Client: Which surface of the target does this minibinder cover? The target is a phage ABA sandwich domain-containing protein from Sinorhizobium terangae.

Target sequence: MSIDVLINELKGLKEGDRGVDRKIARQLGWKRHVENRGTNQNGQPIEKVKWIGAEDGKLPLFTDSLDAAFGLVRIVTGFRLGGVSWGNGEFRAVIGEGLYCTGATPAIALCIAAMTAKRGEDQDEE

Starting binder: MSEAERFIEEALNELKDDLEESDGEAEAVLFGLEGIALLVLNNPNSTHIFFMDGETAERLLKAIAREFNVRYAVVIDEKGEKTIFER

Predicted starting complex, target first:
Amino acid sequence: MSIDVLINELKGLKEGDRGVDRKIARQLGWKRHVENRGTNQNGQPIEKVKWIGAEDGKLPLFTDSLDAAFGLVRIVTGFRLGGVSWGNGEFRAVIGEGLYCTGATPAIALCIAAMTAKRGEDQDEE
Amino acid sequence: MSEAERFIEEALNELKDDLEESDGEAEAVLFGLEGIALLVLNNPNSTHIFFMDGETAERLLKAIAREFNVRYAVVIDEKGEKTIFER
Repeated sequence: MSIDVLINELKGLKEGDRGVDRKIARQLGWKRHVENRGTNQNGQPIEKVKWIGAEDGKLPLFTDSLDAAFGLVRIVTGFRLGGVSWGNGEFRAVIGEGLYCTGATPAIALCIAAMTAKRGEDQDEE
Repeated sequence: MSEAERFIEEALNELKDDLEESDGEAEAVLFGLEGIALLVLNNPNSTHIFFMDGETAERLLKAIAREFNVRYAVVIDEKGEKTIFER
């Protein structure tokens, strides 16, 4: 999936979305892995999902949690100059020399800014 | 003009209307953390959080305190609180 498609999808969100969180993780190069941990005492399989690349193996709530969205900014940019704001009916974010991005929530705005910054960095390094 | 100077200028432009509308009630707090600074600006109608290196963050805080009528501007780090401006 192209990063442009993901950015457009983020701009269309009205609230956090776990499907979009997975797509962000794939843009980071993380891999979803299902471990079979045996069976419980009822004979049912015990399965654990791990995201290879994530610090604790868990998929952060990038689009639903401001803390997770800040974590995304750190991963993508190393906390290059930026900001996020809310009030006056708007949620906006900016990273470095990028344009101010508007999103449905502060977390979504930060995700848009982070993916936009990643797109620019990927293009410069080709 | 450096990237930091350009960012500060753009940030001041974004803040101008909110800070002028705050009628002197805006609060600016710079939290100095290891490797990064967070500048939190609370206005009656909006909140802004900036993240950057500590030197740039302190320059922005001082520019806000110099250019606008804020209630106070302070730096908080592991060594304590330092007031830059207090009305």

Consultant: It covers the target strand from G82 to G87, nearby loops and sheet, and a hydrophobic patch formed by F70, V73 and F79. The binder's third strand pairs with that target strand, while its first helix lies across the sheet. All structures and binding effects here are computed predictions, with no experimental measurement behind them.

Client: What does the binder mutation F50->Q do in the first round?

Consultant: F50, on the third strand, only grazes target G82 and G83. The variant ranks far worse, with no reliable binding pose. Such light contact doesn't explain that; perhaps the ring supports the binder's own fold.

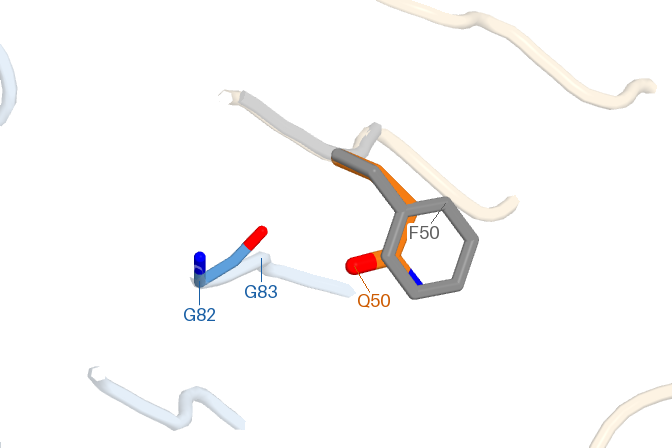
F50->Q near target G82 and G83, with the old side chain gray, the new one orange and target residues blue. Only one of the repeated predictions is pictured each time, with dashes for its possible hydrogen bonds; only those that persist from model to model count as bonds in the text.

Client: And A4->P, in the first helix?

Consultant: A4 sits just within reach of target L81. The ranking is essentially unchanged, so the parent, our best design so far, stays. Proline rests against L81 and is probably tolerated because it lies near the helix's start.

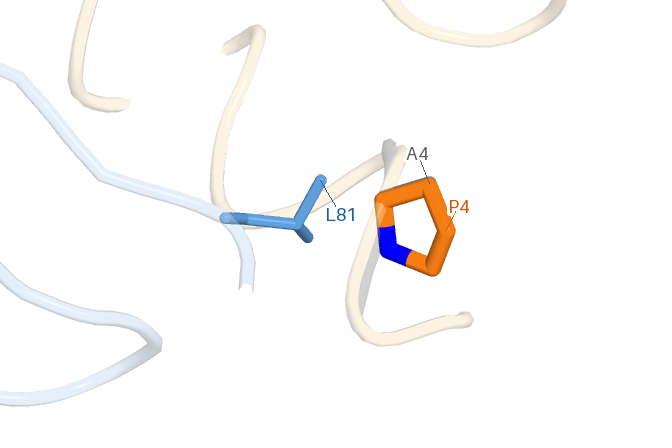
A4->P beside target L81.

Client: What about F51->K?

Consultant: F51, on the third strand, nestles against target F70, V73, F79, G82 and G83, and pairs its backbone with G82. Lysine is predicted to destabilize the complex severely, leaving no dependable pose. Burying a charge in that greasy patch is likely costly.

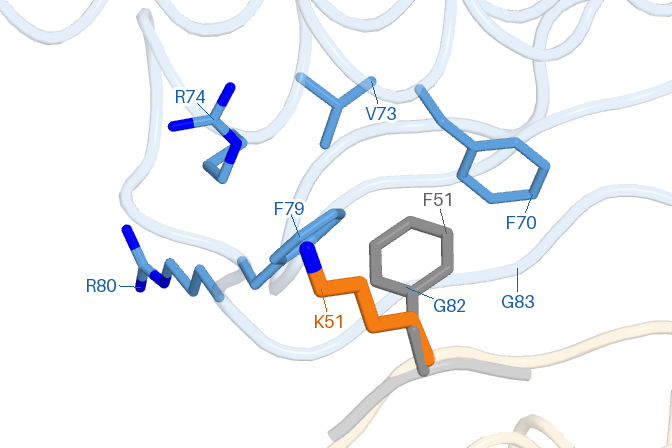
F51->K overlaid on the parent's pose, near target F70, V73 and F79.

Client: How does E3->K + E14->V + T47->F + T56->M fare?

Consultant: Binder E3 and E14 form salt bridges to target R80 and R92, respectively; T47 pairs with target W86, and T56 touches target L81. This ranks far worse and cannot be placed confidently. Lost charge pairing may contribute, but no mutation is isolated.

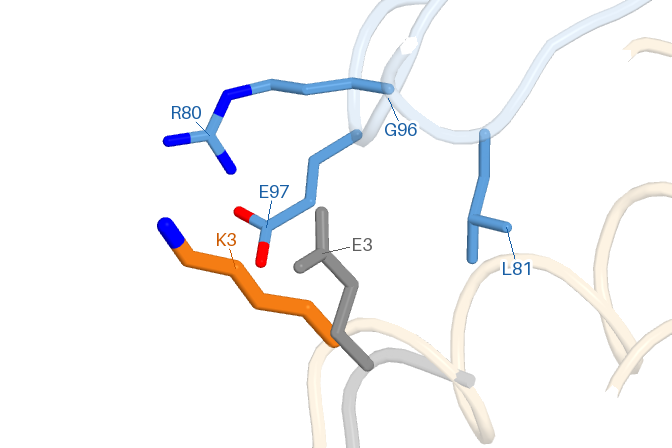
E3->K near target R80, L81 and E97.

Client: What happens with F51->Q?

Consultant: This again replaces the ring lying against target F70, V73 and F79. It ranks far below the parent, without a credible pose. Glutamine is neutral, so losing the large hydrophobic ring could explain both this result and lysine's.

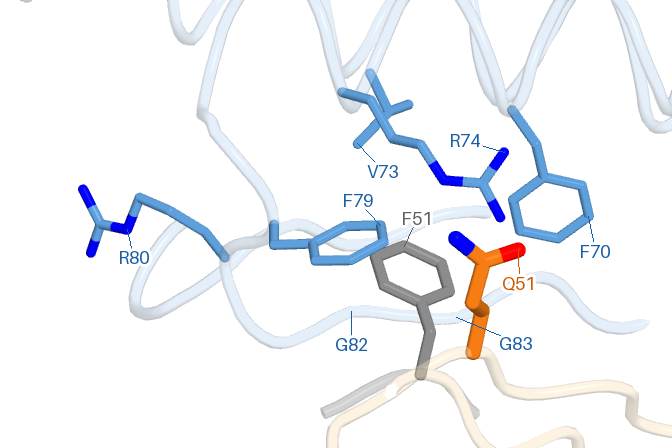
F51->Q among target F70, V73 and F79.

Client: And E14->D + S46->K + D53->T + T56->V?

Consultant: Binder E14 contacts target R92 and Y100, and S46 skims target W86 and G87. T56 and, faintly, D53 meet target L81. The set is predicted to destabilize the complex greatly. No trustworthy pose emerges, leaving the cause unresolved.

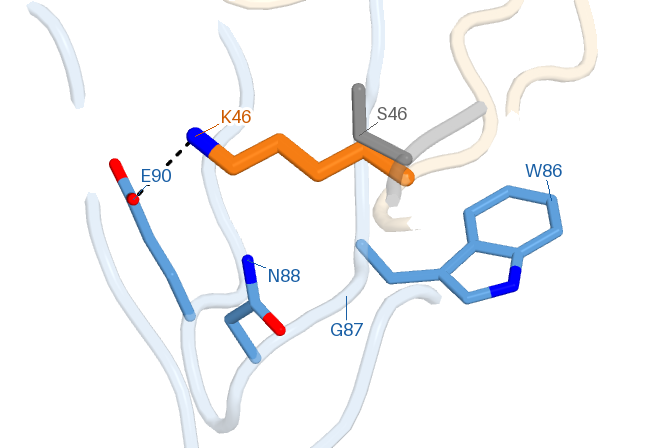
S46->K near target W86, G87 and N88.

Client: What of A11->W + I36->L + N45->H + S46->I?

Consultant: Binder A11 brushes target Y100, I36 leans on target F79, N45 bonds through its backbone to target N88, and S46 skims target W86. The variant ranks far worse, with no settled pose. Tryptophan might crowd alanine's small space, though any of these changes could matter.

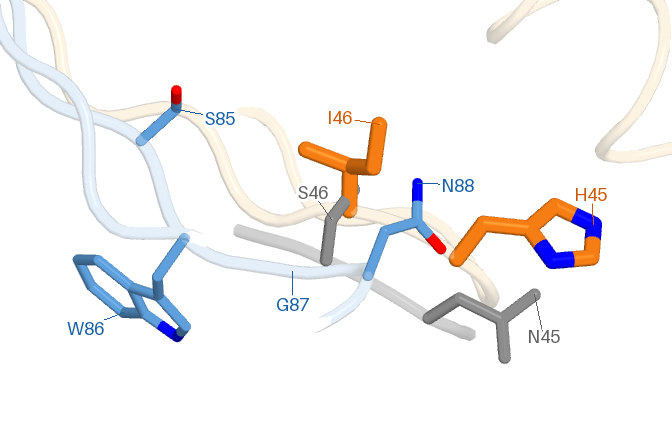
S46->I + N45->H along target S85 to N88.

Client: How about E10->D + N45->H + F50->N + F51->Y?

Consultant: Binder E10 grazes target Y100, N45 pairs with target N88, and F50 and F51 lie by target G82 and G83, with F51 reaching the hydrophobic patch. The ranking is much worse and the pose uncertain. A polar replacement for F50 was already damaging alone, so tyrosine cannot be singled out.

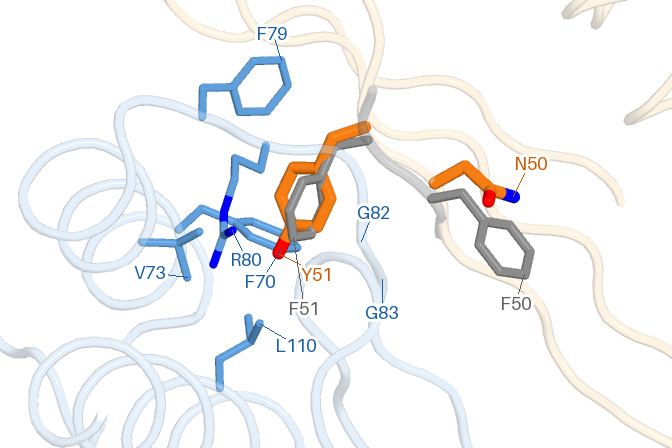
F51->Y + F50->N near target F70, F79, G82 and G83.

Client: What does F7->L do?

Consultant: F7 reaches from the first helix onto target L81, G82 and V94. Leucine is predicted to destabilize the complex sharply, and gives no reliable pose. Hydrophobicity alone seems insufficient: a broad, flat ring may cover the space over glycine better than a branched chain.

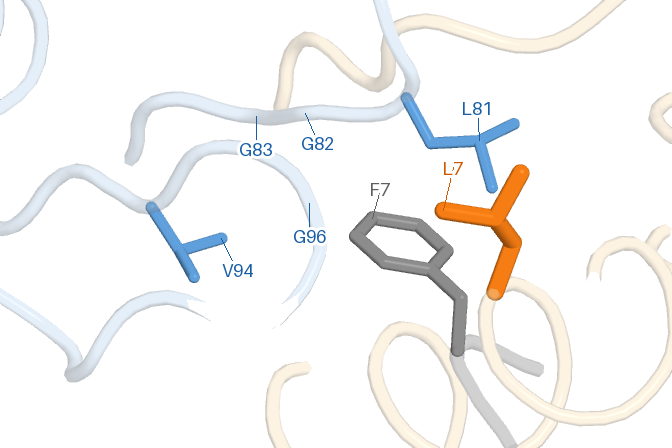
F7->L overlaid on the parent's pose, beside target L81, G82 and V94.

Client: And E10->N + A11->V + T47->S + F51->W?

Consultant: Binder E10 and A11 brush target Y100, T47 pairs with target W86, and F51 occupies the hydrophobic patch. This ranks better and becomes the parent.

W51 keeps the old contacts, adds target L81 and hydrogen-bonds to target R80's backbone. N10 bonds to target G98's backbone, while V11 and S47 behave like their predecessors. Elsewhere, binder D18 gains a salt bridge to target R92, H48 a hydrogen bond to target S85, and F50 packing against target G83; T56 loosens from target L81. The larger ring plausibly fills the patch better, but the credit belongs to the whole set.

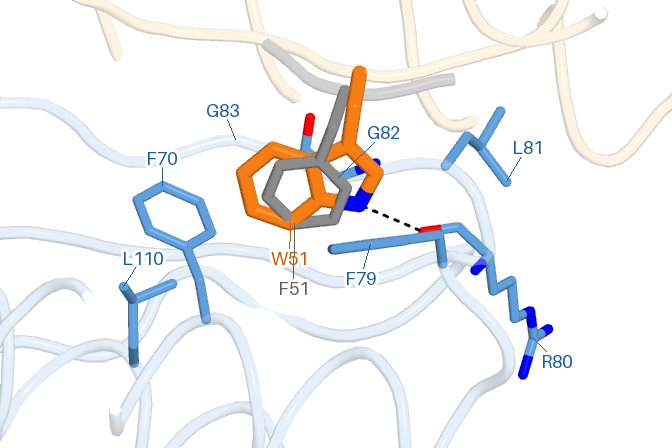
F51->W among target F70, F79, R80 and L81.

Client: What comes of F7->W + E14->K + D18->I + S46->A?

Consultant: Binder F7 covers target L81 and G82, E14 and D18 both pair with target R92, and S46 skims target W86. This ranks far worse than the new parent, with no convincing pose. Removing both acids and putting lysine near R92 probably hurts, and W7 may be too bulky.

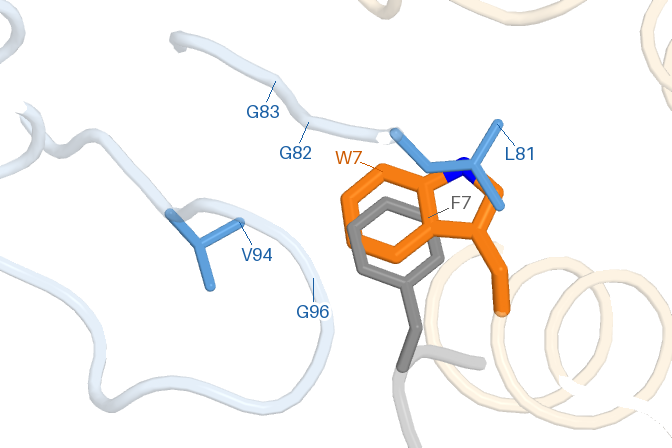
F7->W near target L81, G82 and V94.

Client: And I36->R, on the second strand?

Consultant: I36 rests against target F79. Arginine is predicted to stabilize the complex and is carried forward. It lies along target R80 and hydrogen-bonds to the backbones of F79 and R80. Binder W51 loses its own bond to R80, and M52 its packing against target L81. Arginine's long reach to backbone carbonyls likely outweighs those losses, even beside another positive residue.

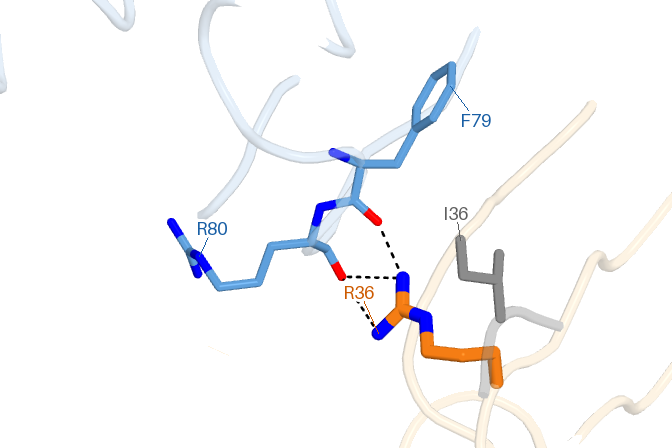
I36->R beside target F79 and R80.

Client: What about E3->R + R6->K + E14->M + E21->T?

Consultant: Binder E3, R6 and E14 form salt bridges with target R80, E97 and R92, respectively; E21 grazes target N88. The variant ranks about level, so the parent stays. R3 takes over the bridge to E97 but sits near positive R80, and K6 still touches E97. M14 spreads over target R92, A93, V94 and Y100, while T21 makes no lasting contact. Gains and losses may cancel.

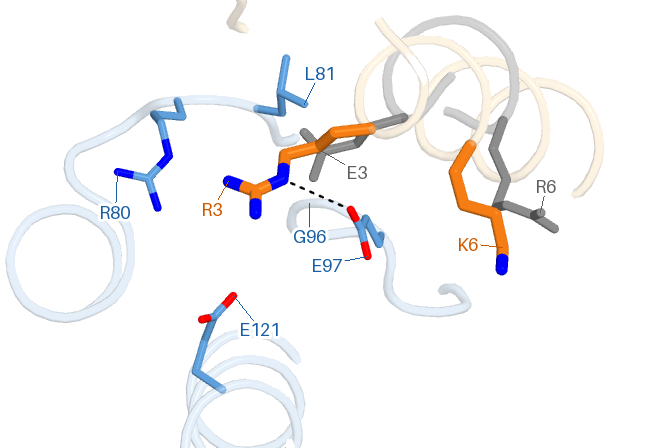
E3->R + R6->K near target R80, L81 and E97.

Client: How does R6->Y compare?

Consultant: R6 lies against target E97 and pairs with its charge. The ranking hardly moves, and the mutation is not kept. Tyrosine still rests on E97, suggesting the salt bridge is dispensable. The hydrogen bond to target R80's backbone passes from binder R36 to W51.

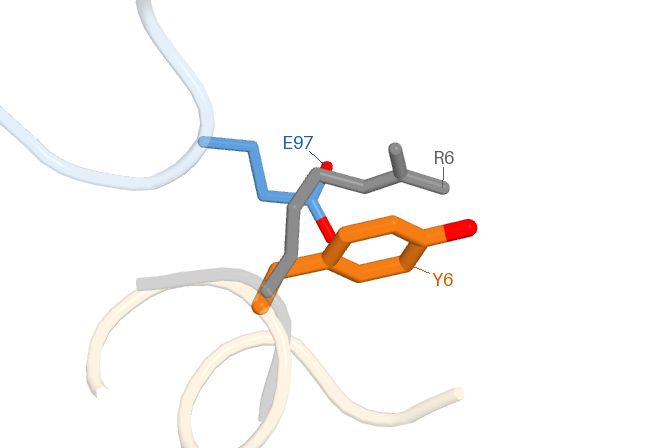
R6->Y beside target E97.

Client: And R6->F?

Consultant: It replaces the same partner of target E97. Predicted stability is about the same, and the parent keeps R6. Phenylalanine also leans on E97, so a sizable side chain may suffice here, charged or not.

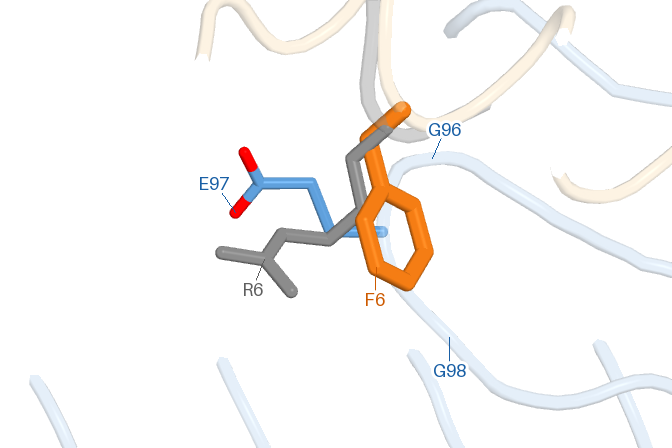
R6->F near target G96, E97 and G98.

Client: What does V11->L + R36->Q + S47->T + T56->F do?

Consultant: Binder V11 and T56 lightly touch target Y100 and L81, respectively. R36 bonds to target F79 and R80, and S47 pairs with target W86. This ranks worse and is dropped. Q36 retains only the F79 bond, T47 preserves the pairing, and L11 and F56 hardly engage the target. Losing the hold on R80 may contribute, though the R6 variants lost R36's contact there without penalty, perhaps because W51 compensated.

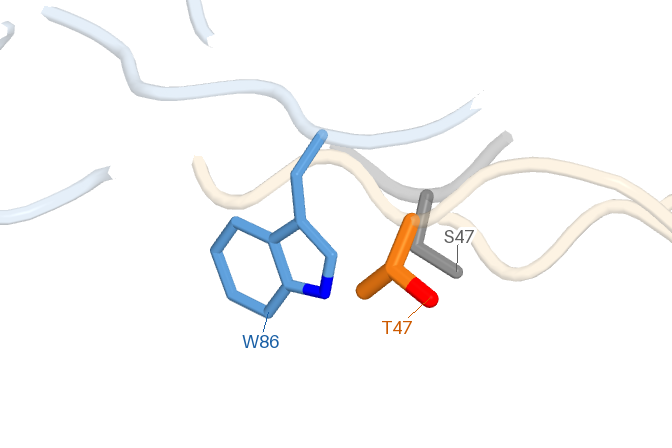
S47->T beside target W86.

Client: What about M52->A?

Consultant: M52, on the third strand, now only brushes target R80 and L81. Alanine ranks better and joins the parent. Its contacts are equally faint, so they don't explain the gain.

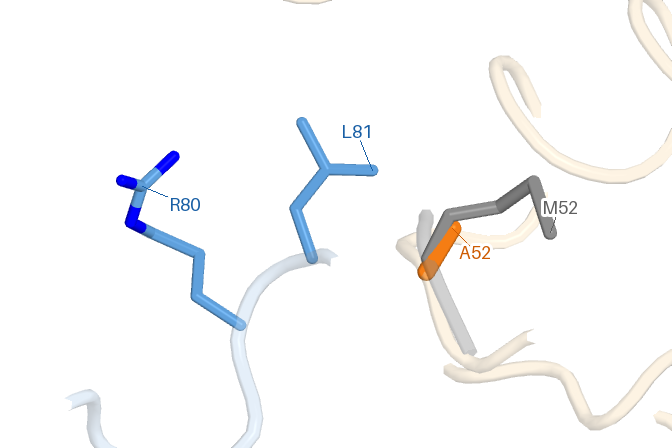
M52->A near target R80 and L81.

Client: And the round with E3->N + R6->H + N10->Q + D18->E?

Consultant: Binder E3, R6 and D18 form salt bridges to target R80, E97 and R92, respectively, and N10 bonds to target G98. The set is predicted to destabilize the complex greatly and is discarded. The binder shifts: N3 bonds to the backbone of target G96 through G98, H6 loses steady contact, and Q10 and E18 scarcely reach the target. Binder F7 also leaves target L81 and G82, a loss the new bonds apparently cannot repay.

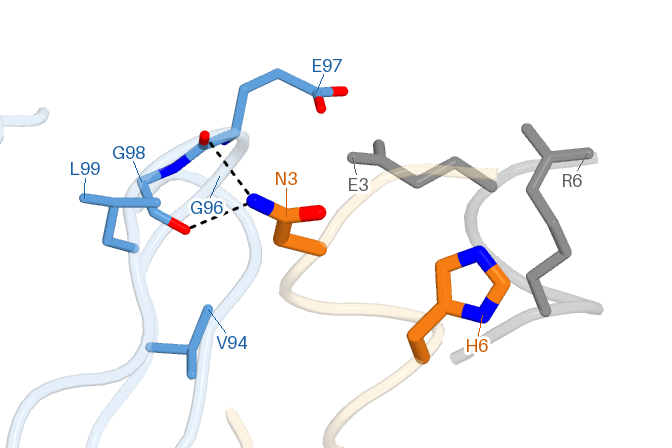
E3->N + R6->H near target G96, E97 and G98, with the parent overlaid on the new pose.

Client: Which design is best overall?

Consultant: The one carrying E10->N + A11->V + I36->R + T47->S + F51->W + M52->A. It ranks far better than the start, with a confidently predicted interface.

Its sequence: MSEAERFIENVLNELKDDLEESDGEAEAVLFGLEGRALLVLNNPNSSHIFWADGETAERLLKAIAREFNVRYAVVIDEKGEKTIFER

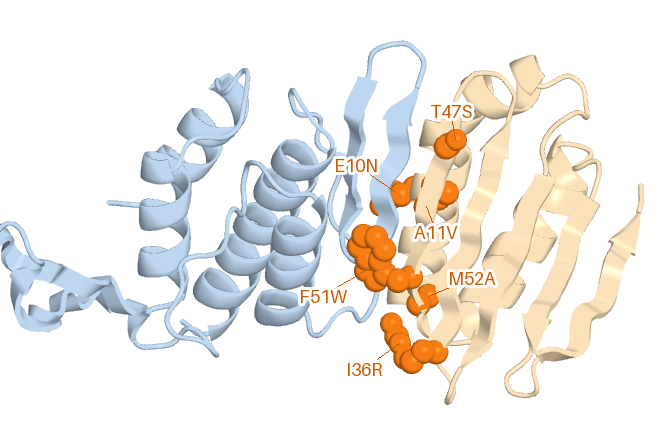
The whole final complex, with the target pale blue, the binder pale orange and changed side chains as orange spheres.

Client: So what does this target want from a binder?

Consultant: The predictions favor backbone pairing from binder positions 45, 47, 49 and 51 to target N88, W86, V84 and G82, supported by aromatic side chains. Binder position 51 suits a large ring in the hydrophobic patch, with tryptophan in the best design, and positions 7 and 50 are best left as phenylalanine.

Around that core, they favor arginine at binder position 36 to reach the target's backbone, and a small alanine at 52. The best design also has N10 bonding to target G98, and acids at 14 and 18 facing target R92, although E14 was replaceable in one combination. Binder positions 4 and 6 appear tolerant. Avoid polar replacements at 50 or 51 and leucine at 7, and be wary of changing the helix's polar contacts wholesale, especially removing both acids near target R92.